The target is a DUF305 domain-containing protein from Kibdelosporangium.

Target sequence: MLGHMTHRASKIIAVLSACVLAGCTSEPPATQPTTTPPPAPTTTTTTTTTTVPPTTSRVPRQIEPLPGGKKIAPTLCRQAQFSMHSAVVGWHGVATAYVQNNQPVPDRSWEETVRVAPDFKEGPMRQRPLLIQAGVPENHVVIKDLDAFLAAVEEELEVARTKNEAKVLEVDRKLRDARDNFAESCGAIQS

Starting minibinder sequence: MYKIMKDLITKYENGEPFDEKEIKSVFQPPPQEELDKITDDDFDEMFDMFDKVADMFTELAKEAQ

Predicted starting complex, target first:
């Protein structure tokens, strides 16, 4: 049991350590390294507003098969998905979580987003021609979903540049929707 | 990244302070050479861990007031 986690964790950490030090750190503090008390394992915390839209109701889409019913290697999808997951979690941590708890977004969060968010586009932009080379038509919904993610990152950048707190949750939704839409469409054509 | 995310979640659960480098690793995609070494099963576990890290960030924001 423990061996599974250890071996897989080591591989993943080695991969991620190679790129991590591109060097952004506007993480609002948790930055005060002043003591975190040991937790009682039970917290009856104020809930995050569970009033977020309860479900983006996800009606499954009909995804057009590739010509001849071909399937693509899952890694072609998953490498783009990695950046999409990173973008969603990153925006959540630096911006969305503050807004959800009625706290101002720290100035460092805006600055960090402007510096780092362009990097989230690199993987998907690299995968776009590879998907096409693997047989995905350029007008296929997979490509449209990938382009929607790229557009959502551009909106994230605009929101961060203008420090527009009123749009933080909208960008969060667009990033998550684009991630989930791509996972659905690319997943339907992968083997 | 799986170990980094797991360590972050464990530190949160234990009330320990976070390493700034660990948090930064969530924001940076790896280079293509490193991505090519990750298996599909490892990707699935990593995607699940991203969700847990997002939940952790939501809870941390509550605690910071």
């Amino acid at each position: 049991m423990l061996g599974h986690m250890t071996h897989r964790a080591s591989k993943i950490i080695a991969v991620l350590s190679a790129c991590v030090l591109a060097g952004c750190t506007s993480e609002p503090p948790a930055t005060q390294p002043t003591t975190t008390p040991p937790p009682a394992p039970t917290t009856t915390t104020t809930t995050t507003t569970t009033t977020v839209p309860p479900t983006t109701s996800r009606v499954p889409r009909q995804i057009e098969p590739l010509p001849g019913g071909k399937k693509i290697a899952p890694t072609l999808c998953r490498q783009a998905q990695f950046s999409m997951h990173s973008a969603v979690v990153g925006w959540h941590g630096v911006a969305t979580a503050y807004v959800q708890n009625n706290q101002p977004v720290p100035d460092r969060s805006w600055e960090e987003t402007v510096r780092v968010a362009p990097d989230f586009k690199e993987g998907p932009m690299r995968q776009r021609p590879l998907l096409i080379q693997a047989g995905v038509p350029e007008n296929h919904v997979v490509i449209k979903d990938l382009d929607a993610f790229l557009a959502a990152v551009e909106e994230e950048l605009e929101v961060a540049r203008t420090k527009n707190e009123a749009k933080v949750l909208e960008v969060d939704r667009k990033l998550r929707d684009a991630r989930d839409n791509f996972a659905e469409s690319c997943g339907a054509i992968q083997s | 990244m799986y170990k980094i995310m797991k360590d972050l979640i464990t530190k949160y659960e234990n009330g320990e302070p976070f390493d700034e480098k660990e948090i930064k690793s969530v924001f940076q995609p790896p280079p293509q050479e490193e991505l090519d070494k990750i298996t599909d099963d490892d990707f699935d576990e990593m995607f699940d861990m991203f969700d847990k890290v997002a939940d952790m960030f939501t809870e941390l924001a509550k605690e910071a007031q």

Every structure and binding outcome here is computed; none is measured.

## Variant 1: Thr10Ser

The predicted effect of Thr10Ser on binding, judged against the starting design, is neutral. Neither side chain at this position in the binder's first helix makes a lasting contact with the target, so the lost methyl group probably matters little. The starting design remains the baseline, the best design so far.

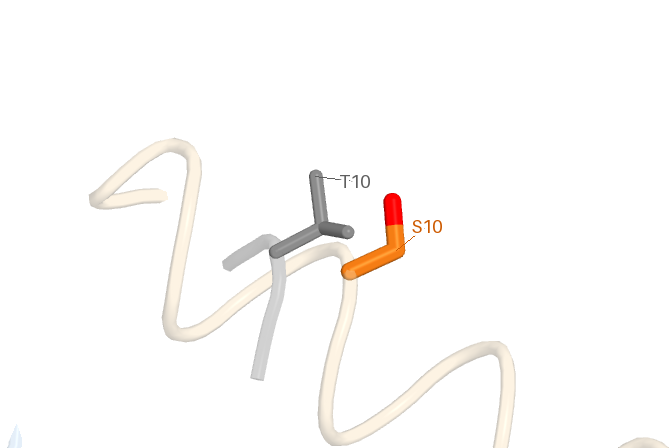
Thr10Ser has no target residue near enough to draw; close-ups show old side chains in gray, new ones in orange and target residues in blue. The close-ups each come from a single predicted structure, whose polar contacts are dashed; the text follows the consensus of the predictions, so the two can differ.

## Variant 2: Pro29Arg/Glu63Lys

Pro29Arg/Glu63Lys is predicted to bind more tightly than the baseline. In a binder loop, Pro29 rests against target Asp119. Arg29 instead hydrogen-bonds to the backbone of target Gln79 and lies against Gly123, though it also approaches the like-charged Arg126. Position 63, in helix 4, stays off the target. The new hydrogen bond may help, but neither substitution is tested alone. This pair becomes the baseline.

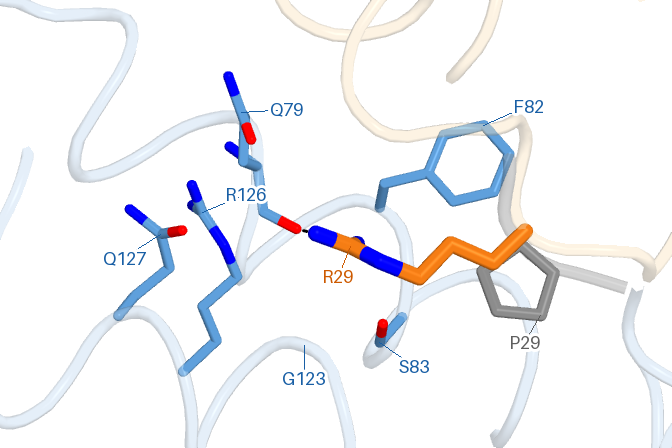
Pro29Arg is shown with target Gln79, Gly123 and Arg126.

## Variant 3: Phe47Gln/Phe57Trp

Phe47Gln/Phe57Trp greatly weakens predicted affinity. Both positions lie in binder helix 4. Phe47 covers target Gln81, Phe82 and His85, whereas Gln47 keeps only His85. Trp57 retains target Gly93 but exchanges Val89 for Val94. Binder Asp44 also loses its salt bridge to target Arg78. Either lost aromatic packing or added bulk could be responsible, and the pair is dropped.

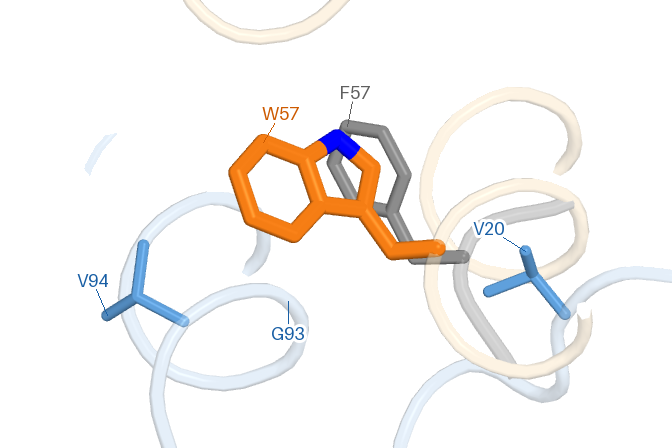
Phe57Trp is shown with target Val20, Gly93 and Val94.

## Variant 4: Lys24Arg

On this prediction, Lys24Arg would make binding about the same. The positive charge in helix 2 is preserved, and neither residue holds a steady target contact. Elsewhere, binder Asp51 gains a hydrogen bond to target His85 while binder Gln32 loses one to target Arg126. The baseline stands.

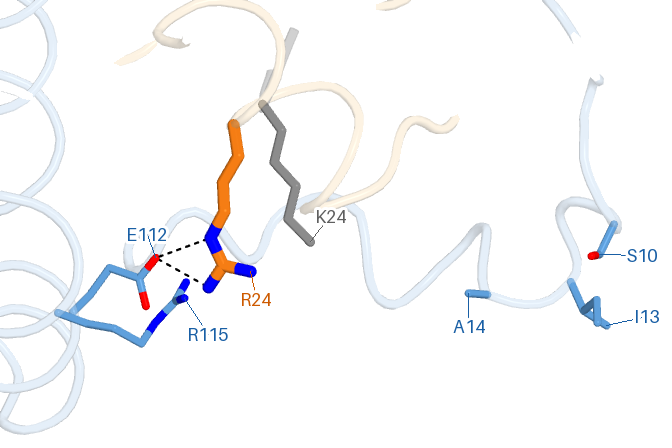
Lys24Arg is shown with target Ile13, Glu112 and Arg115.

## Variant 5: Leu60Arg

The computed effect of Leu60Arg is neutral. Neither leucine nor arginine at this helix 4 position engages the target consistently, which may explain why a new charge is tolerated. Leu60 stays.

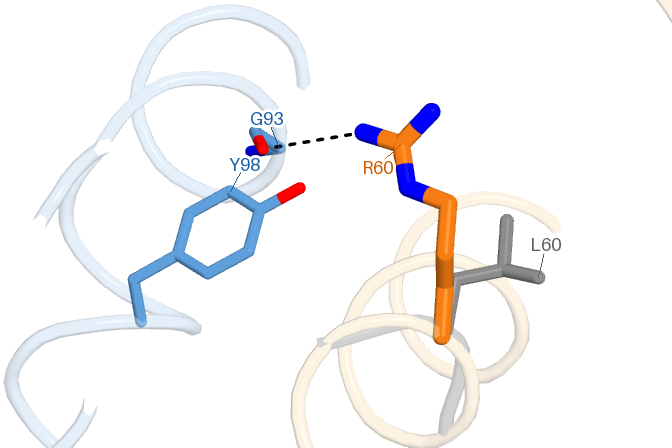
Leu60Arg is shown with target Gly93 and Tyr98.

## Variant 6: Ile23Val

Ile23Val is expected to be on par with the baseline. In helix 2, Ile23 only grazes target Val20, while the shorter Val23 settles against target Leu16 as the binder shifts. One small hydrophobic contact seems to replace another, and the substitution is not kept.

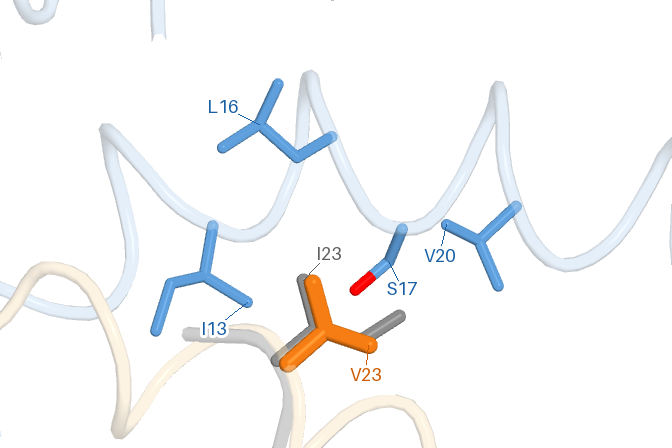
Ile23Val is shown with target Leu16 and Val20.

## Variant 7: Gln65Glu

Gln65Glu leaves predicted affinity essentially as it is. The binder's last residue gives up a hydrogen bond to the backbone of target Asn101, and its contact with target Gln103 becomes faint. Chain ends are often mobile, so these contacts may be worth little. Gln65 stays.

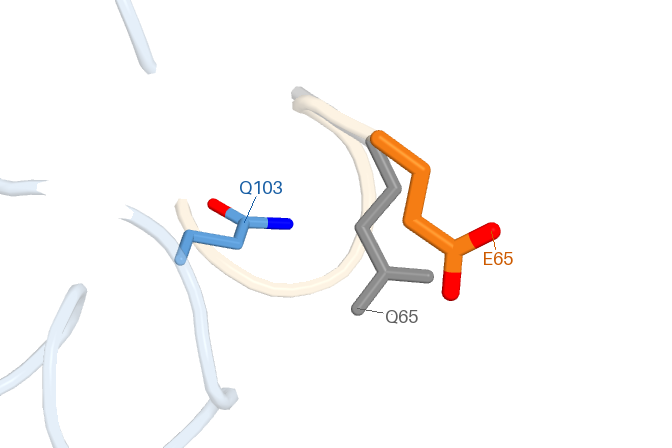
Gln65Glu is shown with target Gln103.

## Variant 8: Leu35Asn

On this prediction, Leu35Asn would make binding much weaker. In helix 3, Leu35 only brushes target Gln79, whereas Asn35 forms a backbone hydrogen bond with it. A few peripheral contacts disappear, but these changes do not explain so large a loss. Leucine may support the binder's own fold, since asparagine is polar and favors helices less. Leu35 is retained.

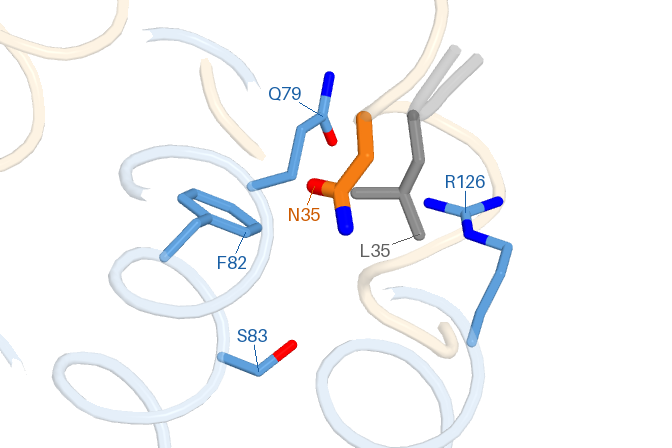
Leu35Asn is shown with target Gln79, Phe82 and Arg126.

## Variant 9: Ile23Val/Lys24Arg

The modelled effect of Ile23Val/Lys24Arg is neutral, as it is for each substitution alone. Val23 skims target Leu21 instead of Val20, and Arg24 just reaches target Ile13. Such light contacts apparently add little, and the baseline is unchanged.

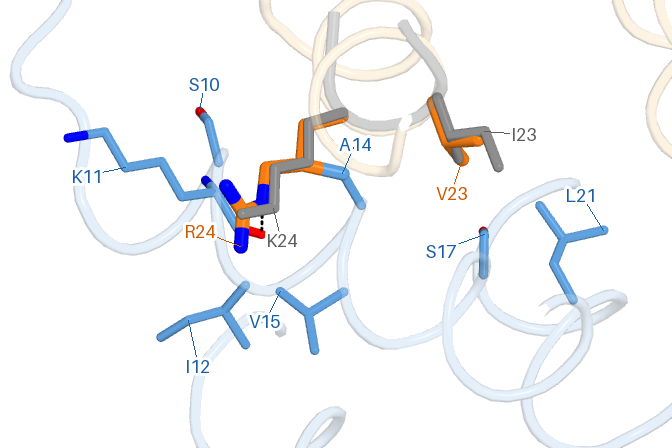
Ile23Val/Lys24Arg is shown with target Ala14, Ser17 and Leu21.

## Variant 10: Phe18Met/Phe43Glu

Phe18Met/Phe43Glu is predicted to bind far more loosely than the baseline. Phe18 sits in a loop with no steady target contact, while Phe43, in helix 4, lies against target Arg78, Gln79 and Phe82. The variant has no reliable predicted placement, so its contacts are unknown. Replacing an interface ring with a charge is a plausible cause, though it is not isolated. Both substitutions are dropped.

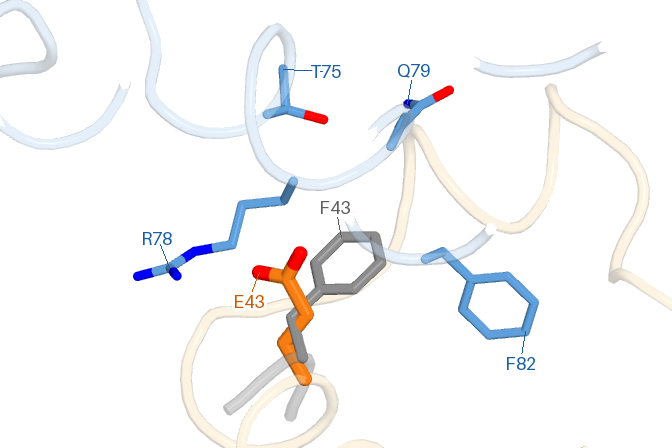
Phe43Glu, laid onto the earlier design's pose, is shown with target Arg78, Gln79 and Phe82.

## Variant 11: Val53Ile

Val53Ile greatly improves predicted affinity. Both side chains reach from helix 4 to target Val89, and isoleucine's extra carbon may fill this hydrophobic contact more snugly. As the binder shifts, its Phe27 meets target Leu16 and its Arg29 hydrogen-bonds to target Ser83. Ile53 joins the baseline.

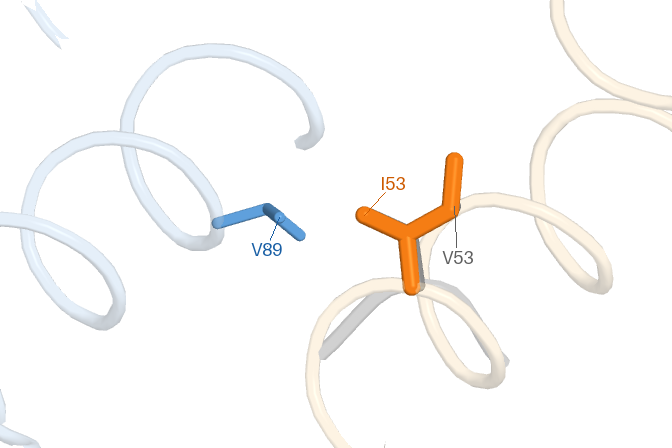
Val53Ile is shown with target Val89.

## Variant 12: Phe18Leu

On this prediction, Phe18Leu would make binding stronger. Neither loop residue touches the target steadily, and binder Phe27 loses its contact with target Ser86. The contacts do not account for the gain, which may arise within the binder. Leu18 is carried forward.

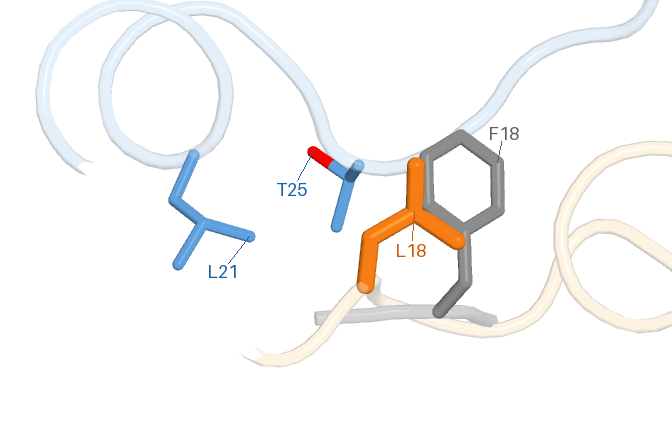
Phe18Leu is shown with target Leu21 and Thr25.

## Variant 13: Lys24Pro

The predicted effect of Lys24Pro is a large reduction in binding. Lys24 now rests on target Ile13, and Pro24 does too. Proline, however, lacks the backbone NH that helical hydrogen bonding needs. Since arginine is tolerated here on an earlier baseline, distortion of helix 2 is a reasonable inference. Lys24 stays.

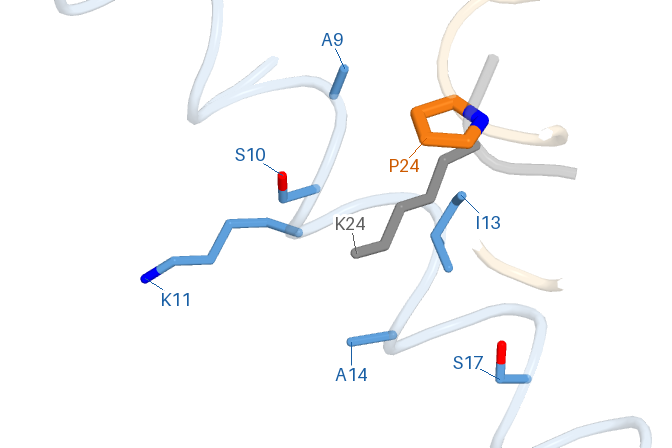
Lys24Pro is shown with target Ser10, Ile13 and Ser17.

## Variant 14: Ile23Val/Phe47Tyr

Ile23Val/Phe47Tyr is expected to bind far more loosely than the baseline. Val23 makes only glancing contacts where Ile23 sits against target Val20. Tyr47 adds a hydrogen bond to the backbone of target Arg78 but loses Phe82, and binder Ile53 leaves target Val89. Ile23Val is neutral earlier, so suspicion falls on the tyrosine hydroxyl, although Phe47Tyr is not tested alone. Neither substitution is kept.

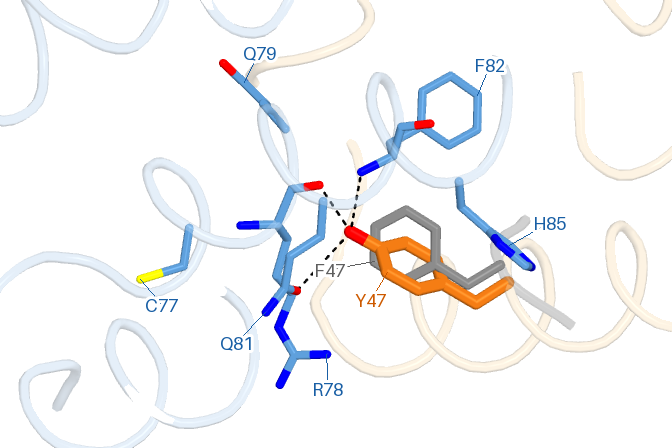
Phe47Tyr is shown with target Arg78, Gln81, Phe82 and His85.

## Variant 15: Asp40Arg

Asp40Arg weakens predicted affinity. Both residues lie against target Pro74 and Arg78 from the start of helix 4, but Arg40 puts a positive charge beside Arg78. Repulsion is the likely cost, so Asp40 stays.

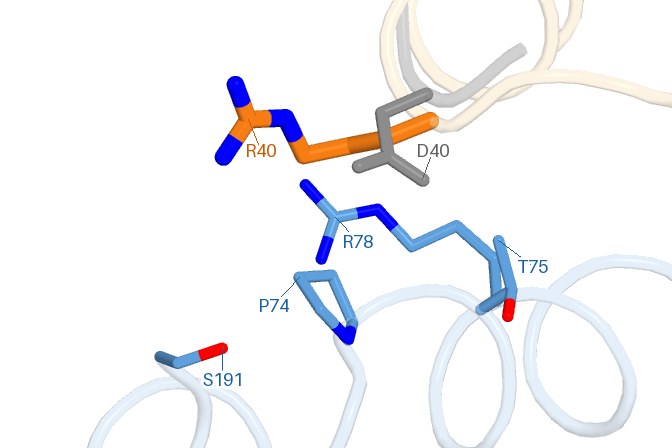
Asp40Arg is shown with target Pro74, Thr75 and Arg78.

## Variant 16: Phe47Asp

On this prediction, Phe47Asp would make binding much weaker. Phe47 spans target Arg78, Gln81, Phe82 and His85, while Asp47 reaches only His85. Its new hydrogen bond there apparently cannot replace the ring's broad packing. All three replacements tried at this position lose contact with target Phe82, and this one shows the penalty without a second substitution. Phe47 is retained.

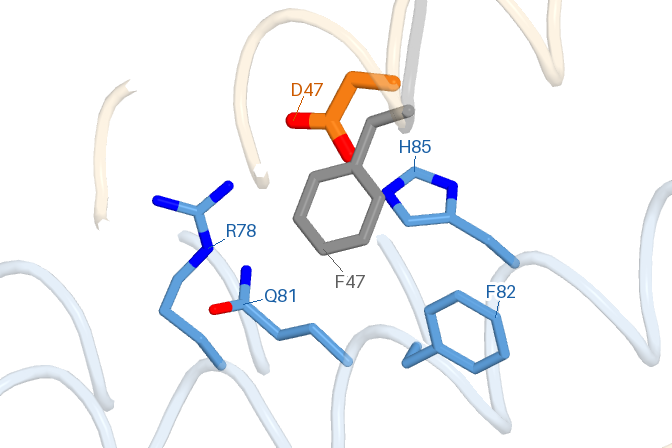
Phe47Asp is shown with target Arg78, Gln81, Phe82 and His85.

## The resulting design

The best design is variant 12, carrying Phe18Leu/Pro29Arg/Val53Ile/Glu63Lys. It is predicted to bind far better than the starting design, with a confidently modelled interface.

Final sequence: MYKIMKDLITKYENGEPLDEKEIKSVFQRPPQEELDKITDDDFDEMFDMFDKIADMFTELAKKAQ

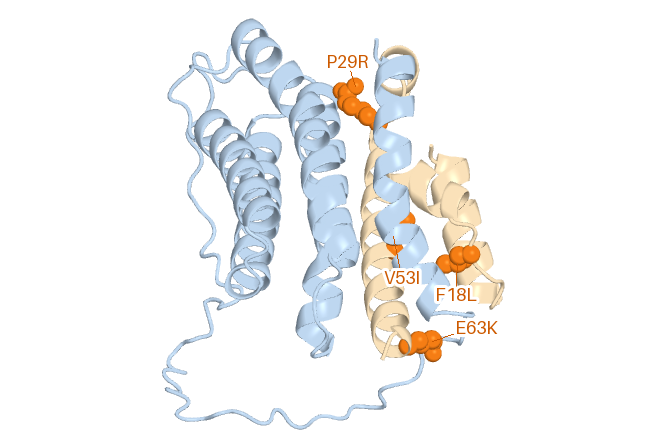
The final complex shows the target in pale blue, the binder in pale orange and the substituted side chains as orange spheres.

The predictions favor a hydrophobic face on binder helix 4, laid along the target helix from Arg78 to Gly93. Binder Phe43, Phe47 and Phe50 gather around target Phe82, while Ile53 and Phe57 cover target Val89. The clearest preferences are phenylalanine at 47 and isoleucine over valine at 53. Phe43 and Phe57 are changed only in pairs, and Phe50 is untested.

Polar contacts border this face. Acidic side chains at binder positions 40 and 44 suit target Arg78. Binder Gln32 and Asp36 hydrogen-bond to target Gln79, and binder Thr58 to target His92. The predictions also favor leucine at binder positions 18 and 35, for reasons the contacts leave open, and Arg29 together with Lys63. Positions 10, 23, 60 and 65 tolerate the single substitutions tried.

The predictions argue against a positive charge beside target Arg78, proline at binder position 24, and giving up aromatic packing on target Phe82 in exchange for a hydrogen bond.